The target is a DUF6265 family protein from Shewanella, or possibly one domain of it: MKSLLLLFILLTPFSTLAKQCNSLNQLTGLMGKWQSVQAHSTLQEQWHQVSDNTFEGSNETYNDQWQHNESLRLVNMSGGIYYLAKVRQNPLPVAFKLTHCKDALAVFENHDHDFPNKIEYDFIDSQHIRVTVSGQDNQGFELKFTRVNEPHNKDE

The starting minibinder, 64 residues long, is: MAIGSLKITPENEDEAIELIVNFMMALEDNLTSEEFEKKLKRVYPGLTEDDVKKVVKRYEEVKQ

The two are predicted to dock like this:
Amino acid sequence: MKSLLLLFILLTPFSTLAKQCNSLNQLTGLMGKWQSVQAHSTLQEQWHQVSDNTFEGSNETYNDQWQHNESLRLVNMSGGIYYLAKVRQNPLPVAFKLTHCKDALAVFENHDHDFPNKIEYDFIDSQHIRVTVSGQDNQGFELKFTRVNEPHNKDE
Amino acid sequence: MAIGSLKITPENEDEAIELIVNFMMALEDNLTSEEFEKKLKRVYPGLTEDDVKKVVKRYEEVKQ
Repeated sequence: MKSLLLLFILLTPFSTLAKQCNSLNQLTGLMGKWQSVQAHSTLQEQWHQVSDNTFEGSNETYNDQWQHNESLRLVNMSGGIYYLAKVRQNPLPVAFKLTHCKDALAVFENHDHDFPNKIEYDFIDSQHIRVTVSGQDNQGFELKFTRVNEPHNKDE
Repeated sequence: MAIGSLKITPENEDEAIELIVNFMMALEDNLTSEEFEKKLKRVYPGLTEDDVKKVVKRYEEVKQ
């Protein structure tokens, strides 16, 4: 006689957003210089801390003929942590709110923006980050950055 | 990385087209014009059809 026992799997949704990232300490892995080398261009991103509540950075894309620069900030303000990106040709920066800050993944979102509306920093290890930039239908691009280690400025 | 937030206006048209083409090529090279146009509309979904045509035309000039 076989008893049909329905194994009822209790899957409780585990919210990983219960803890809000209230300081930039979880993002200090950004500090320094980062490079992503493509076939015909190089992307560099760099960050430095200017206060407990502010990181400053920049992103540069270039080749032999052309260069573009974008100014970046991470700010801890009333209401949360914000990623501010200023593309030179735009009159104002665009702000993305930190919505996830867990397990070496930081997600910044702006639902009022067409593209991008989401920027993700995945801190793979001390030498590698993956940046994903996406919009509607999760379409976008991914950049794999490697830390630039300066011979004289070696961190111990 | 908010480069996709760029808007083409009459005042910035030439500069914006150059920036878009160069950034698109930095992301992925050797695209056909059809592949480039399809990706362009994903990264810059706010472009008008006329602006898309201008950007694709410039891509064709640059990639040769």

The site is a set of target strands and the loops between them. The binder's N-terminal loop reaches target E70, Y83 and N90, while its first helix meets the aromatic W66 and F141 and the polar R88 and Q89. All structures and outcomes here are computed, not measured. Each variant is compared with the parent sequence, the best design so far.

## A26K

Binder A26, in the first helix, only grazes target Q38, S41 and T61. Does A26K improve or worsen binding? It is predicted to worsen it, and no reliable pose emerges. There may be too little room for a long, charged side chain.

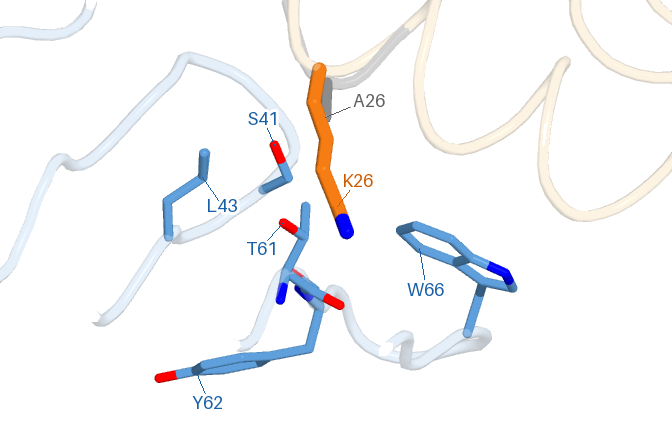
A26K laid onto the parent's pose near target S41, L43 and T61, with the old side chain gray, the new one orange and target residues blue. Here and below, any dashes link polar atoms that lie close in one sampled model; the description keeps to bonds found in a majority of the models.

## S5T+L27W

Binder S5 hydrogen-bonds to target N90 through both backbone and side chain, and binder L27 rests on target F141 and L143. Does S5T+L27W do anything to binding? Yes, it is expected to weaken it, leaving the pose uncertain. Either threonine's extra methyl or tryptophan's bulk could be responsible.

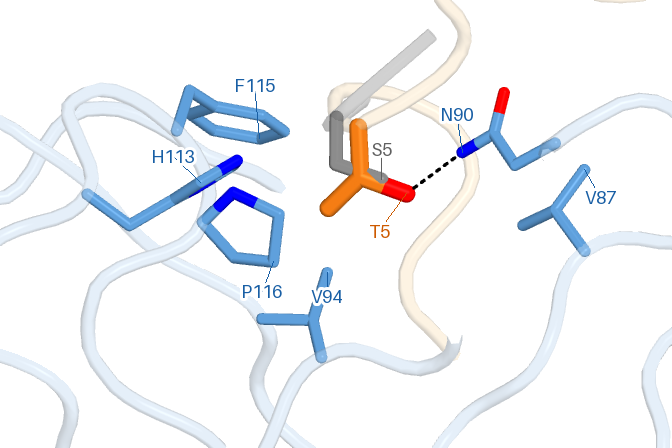
S5T near target V87, N90 and H113.

## N22F

Binder N22 lies against target W66. Should N22F be a priority to make? No, predicted binding falls. An aromatic ring might seem a natural partner for tryptophan, but no dependable pose forms, perhaps because the surroundings suit something smaller and polar.

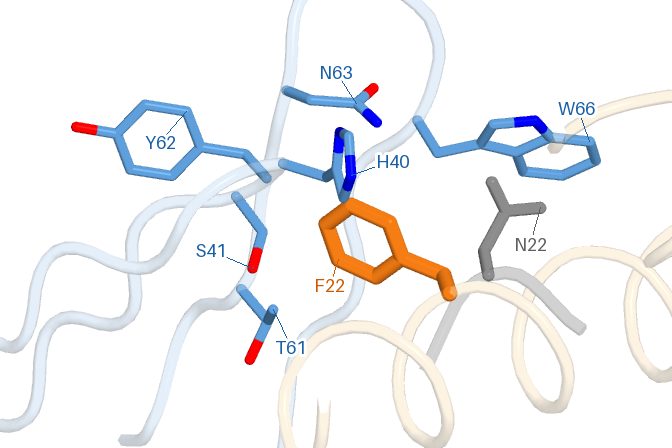
N22F near target T61, N63 and W66.

## L19E+G46N

Binder L19 packs against target W66 and H68, while binder G46 has no steady contact. How would L19E+G46N change the interaction? It is predicted to strengthen it, and this variant becomes the parent sequence.

E19 hydrogen-bonds to target W66 and H68 and touches Q89, and N46 hydrogen-bonds to target D114. Binder F23 also gains contact with target W66, while binder E15 stops packing on target Q89. Both swaps give polar target groups a partner, which plausibly explains the gain, though neither can be credited alone.

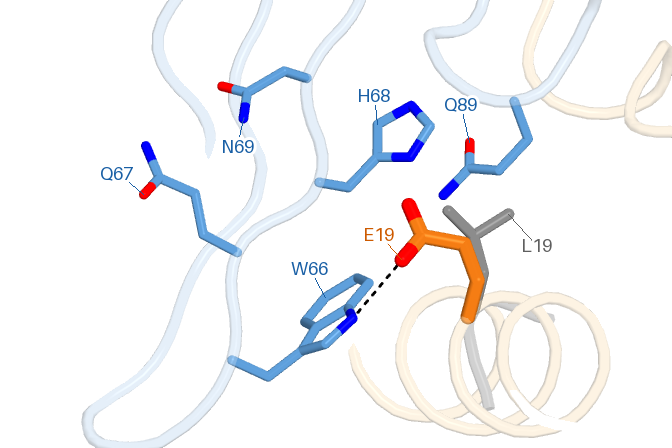
L19E near target W66, H68 and Q89.

## A2D

Binder A2 touches target F96, and its backbone hydrogen-bonds to target E70. Is A2D better or worse for binding? Far worse, by the prediction, with no settled pose. A carboxylate is probably unwelcome between an aromatic ring and another acid.

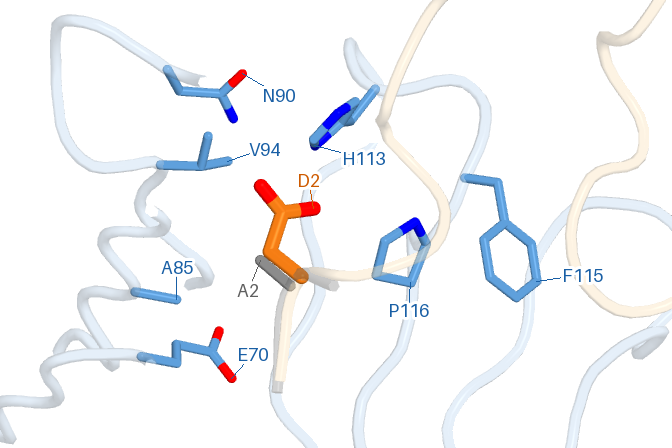
A2D near target E70, A85 and F115.

## S5A

S5A removes the hydroxyl that binder S5 offers to target N90. Does that affect binding at all? Yes, modelled binding weakens and the pose becomes uncertain. Alanine adds no bulk, so the missing hydrogen bond is the likely cause.

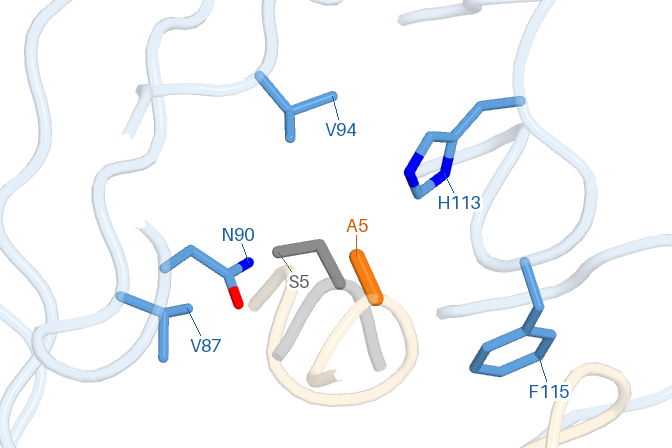
S5A near target V87, N90 and V94.

## L6F

Binder L6 leans on target Q89. Does L6F deserve priority? Not particularly, since predicted binding is about the same, and the parent sequence stays.

F6 still touches target Q89. Binder G4 gains a backbone hydrogen bond to target F115, while binder F23 loses contact with target F141, among other shifts. The gains and losses may simply cancel.

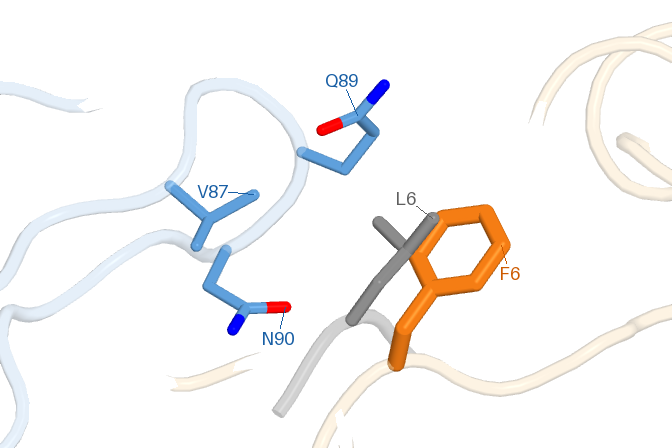
L6F near target V87, Q89 and N90.

## S5W+N46H

Binder S5 bonds to target N90, and binder N46 to target D114. What would S5W+N46H do to the interaction? It is expected to weaken it.

W5 keeps the backbone bond and packs against target V94, H113 and P116, so a large ring can fit here. But the side-chain bond to N90 is gone and H46 has no steady contact. The new packing apparently cannot make up for those losses.

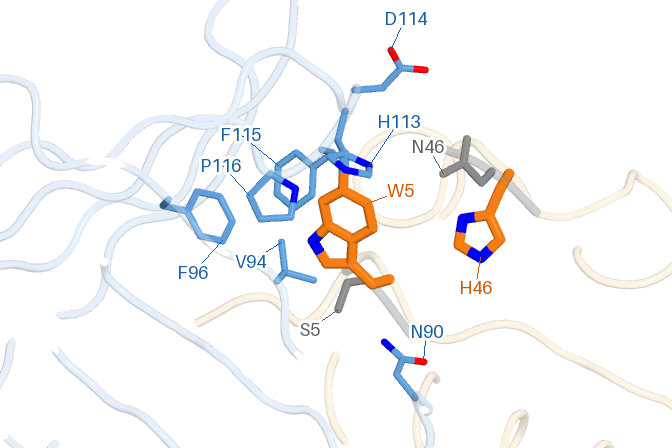
S5W+N46H near target N90, H113, D114 and P116.

## S5A+K53E

Binder K53, in the third helix, has no steady target contact, whereas S5 holds target N90. Does S5A+K53E help or hurt? It is predicted to hurt, and no clear pose appears. S5A does this alone, so the charge reversal offers no evident rescue.

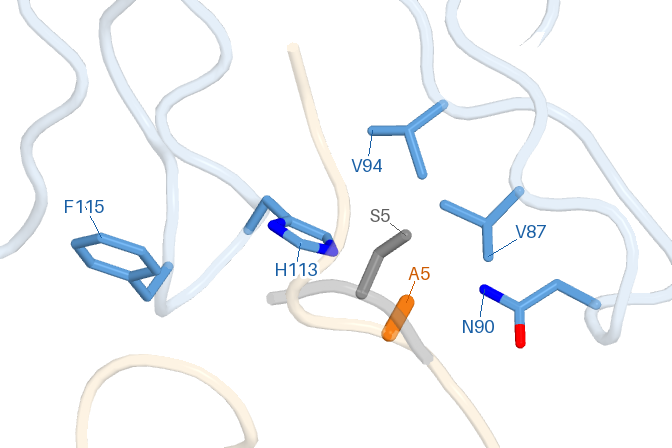
S5A near target N90, V94 and H113.

## L6P+E19M

Binder L6 touches target Q89, and binder E19 hydrogen-bonds to target W66 and H68. Does L6P+E19M make a difference? Yes, computed binding is much weaker, without a trustworthy pose. Proline may distort the loop next to S5, and methionine cannot reproduce glutamate's hydrogen bonds. Either could account for the drop.

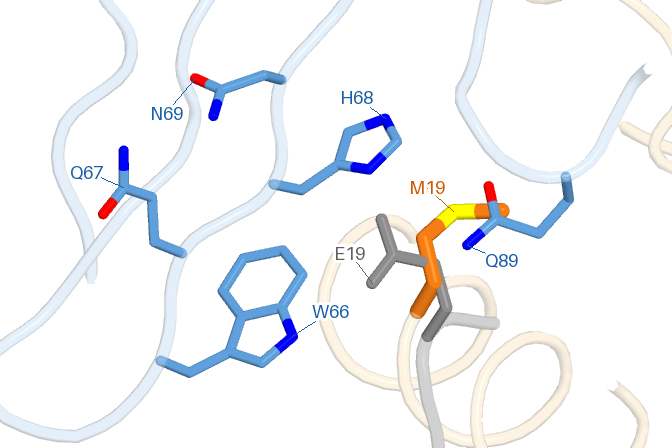
E19M near target W66, H68 and Q89.

## S5Y

S5Y replaces the binder serine bonded to target N90 with a larger residue that also has a hydroxyl. Is it one to prioritize? No, binding is expected to fall. Tyrosine's hydroxyl probably sits too far out to stand in for serine's. The contacts don't explain why the pose is uncertain here when the tryptophan variant keeps one.

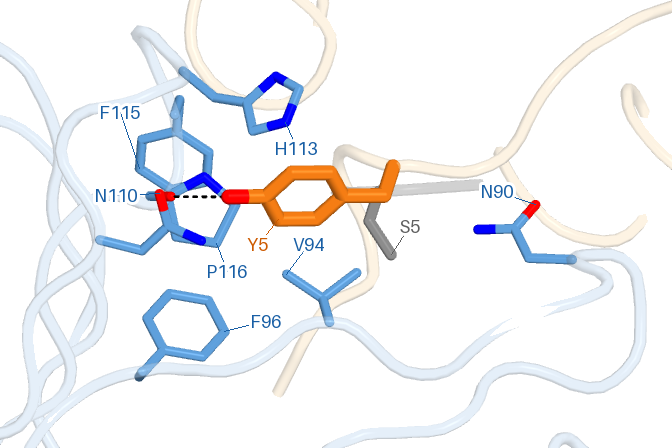
S5Y near target N90, F96 and H113.

## L6K+E15A

Binder L6 rests on target Q89, and binder E15 forms a salt bridge with target R88. How would L6K+E15A alter binding? It is predicted to weaken it, with no convincing pose. Removing an acid and adding a base both seem unfavorable near an arginine, though their effects aren't separated.

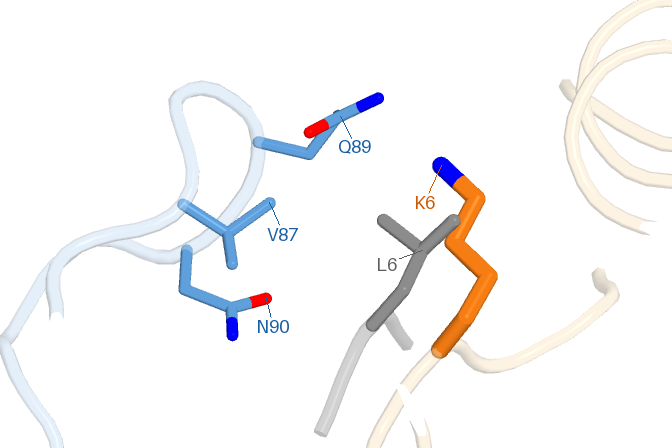
L6K near target V87, Q89 and N90.

## E18Y+E19K

Binder E18 has no steady contact, while its neighbor E19 bonds to target W66 and H68. Does E18Y+E19K improve or worsen binding? The prediction is much worse, with the pose unresolved. Lysine cannot accept hydrogen bonds and brings positive charge near target R88, although the tyrosine may contribute too.

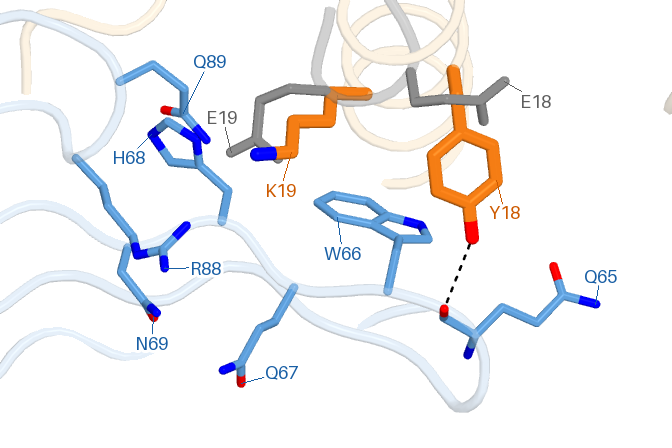
E18Y+E19K near target W66, H68, R88 and Q89.

## S5N+L27D

Binder S5 pairs with target N90, and binder L27 packs against target F141. Does S5N+L27D change binding at all? Yes, it is expected to weaken it greatly, and no reliable pose remains. Putting a charge against phenylalanine is a plausible cause, and asparagine may also miss serine's bonding geometry.

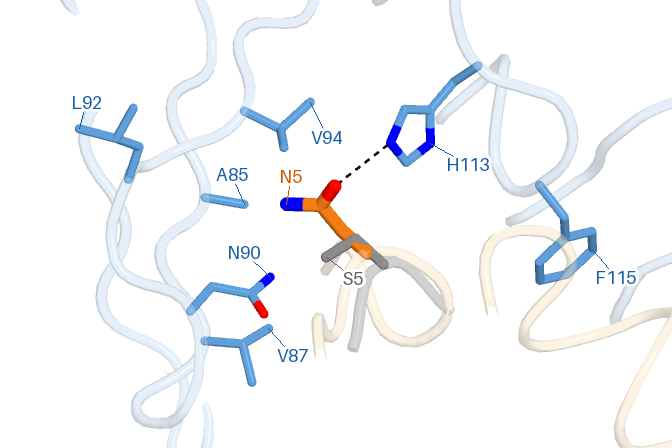
S5N near target V87, N90 and L92.

## A26K+V43M

In the parent sequence, binder A26 makes a backbone hydrogen bond to target S41, and binder V43 touches target F115. Should A26K+V43M be made early? No, predicted binding falls sharply and the pose is in doubt. Lysine may again be crowded, but the larger drop could reflect V43M or the different parent.

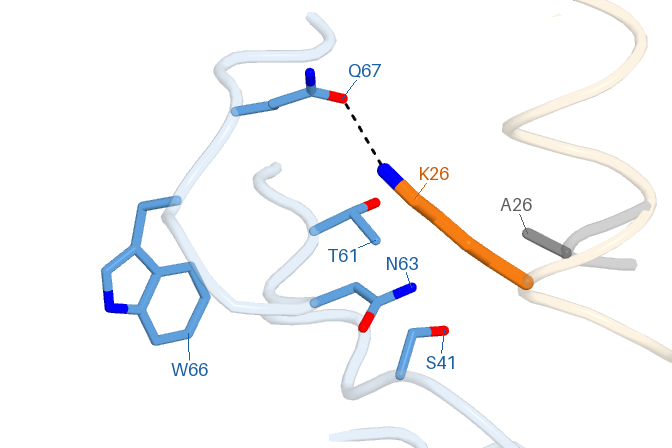
A26K near target S41, T61 and N63.

## M25L

Binder M25, in the first helix, has no steady target contact. How would M25L change the interaction? It is predicted to strengthen it greatly, and this variant becomes the parent sequence.

L25 only brushes target Q38, S41 and N63, so its own contacts don't explain the gain. Elsewhere, binder A2 picks up target P116, I3 moves from target H68 to N69, and K7 meets target N90, while E19 lets go of target W66. Leucine may subtly change how the helix sits, letting the N-terminal loop settle more closely.

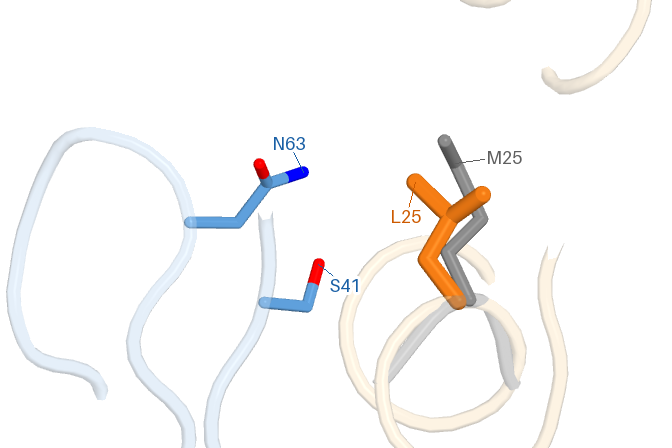
M25L near target S41 and N63, with the old binder laid onto the new pose.

## S5A+A26M

Binder S5 still bonds to target N90, and binder A26 now packs against target L43. Is S5A+A26M better or worse? Far worse in the prediction, with no dependable pose. The lost hydroxyl probably matters again, and methionine may add crowding at position 26.

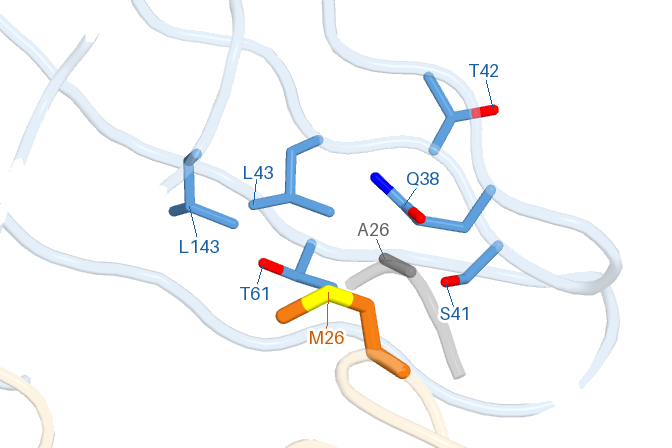
A26M near target S41, L43 and T61.

## What the target wants

The best design carries L19E+M25L+G46N and is predicted to bind far better than the start, with a confidently modelled interface: MAIGSLKITPENEDEAIEEIVNFMLALEDNLTSEEFEKKLKRVYPNLTEDDVKKVVKRYEEVKQ

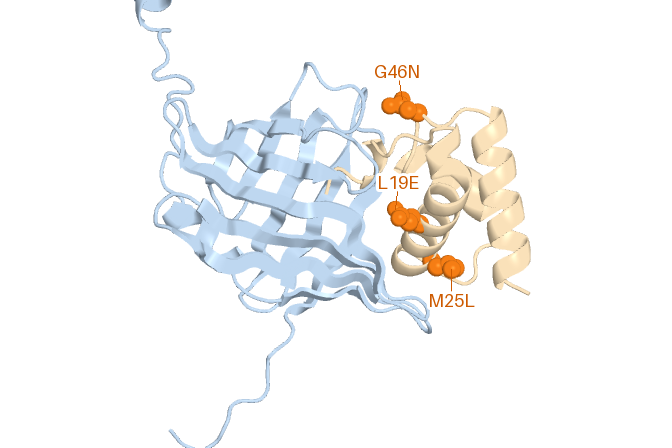
The final complex, with the target pale blue, the binder pale orange and side chains that differ from the start as orange spheres.

The predictions favor an N-terminal loop that lies close to the target. Binder M1 packs against target V133 and L143, a small, uncharged A2 fits by target E70 and F96, and S5 hydrogen-bonds to target N90. Position 6 tolerates leucine or phenylalanine.

Along the first helix, they favor acids at binder 15 and 19, both of which form salt bridges with target R88 in the final model, and a polar N22 bonding to target N63 and Q67. Binder F23, A26 and L27 cover the hydrophobic patch of target L43, F141 and L143, with position 26 best kept small. Leucine is preferred to methionine at binder 25, probably for indirect reasons. Farther along, binder V43 and P45 meet target F141 and F115, and N46 bonds to target D114.

The clearest things to avoid in the binder are aspartate at 2, alanine or tyrosine at 5, phenylalanine at 22 and lysine at 26, each predicted to weaken binding on its own. Proline at 6, losing the acid at 15 or 19, and tryptophan or aspartate at 27 also look unfavorable, though that evidence comes only from paired swaps.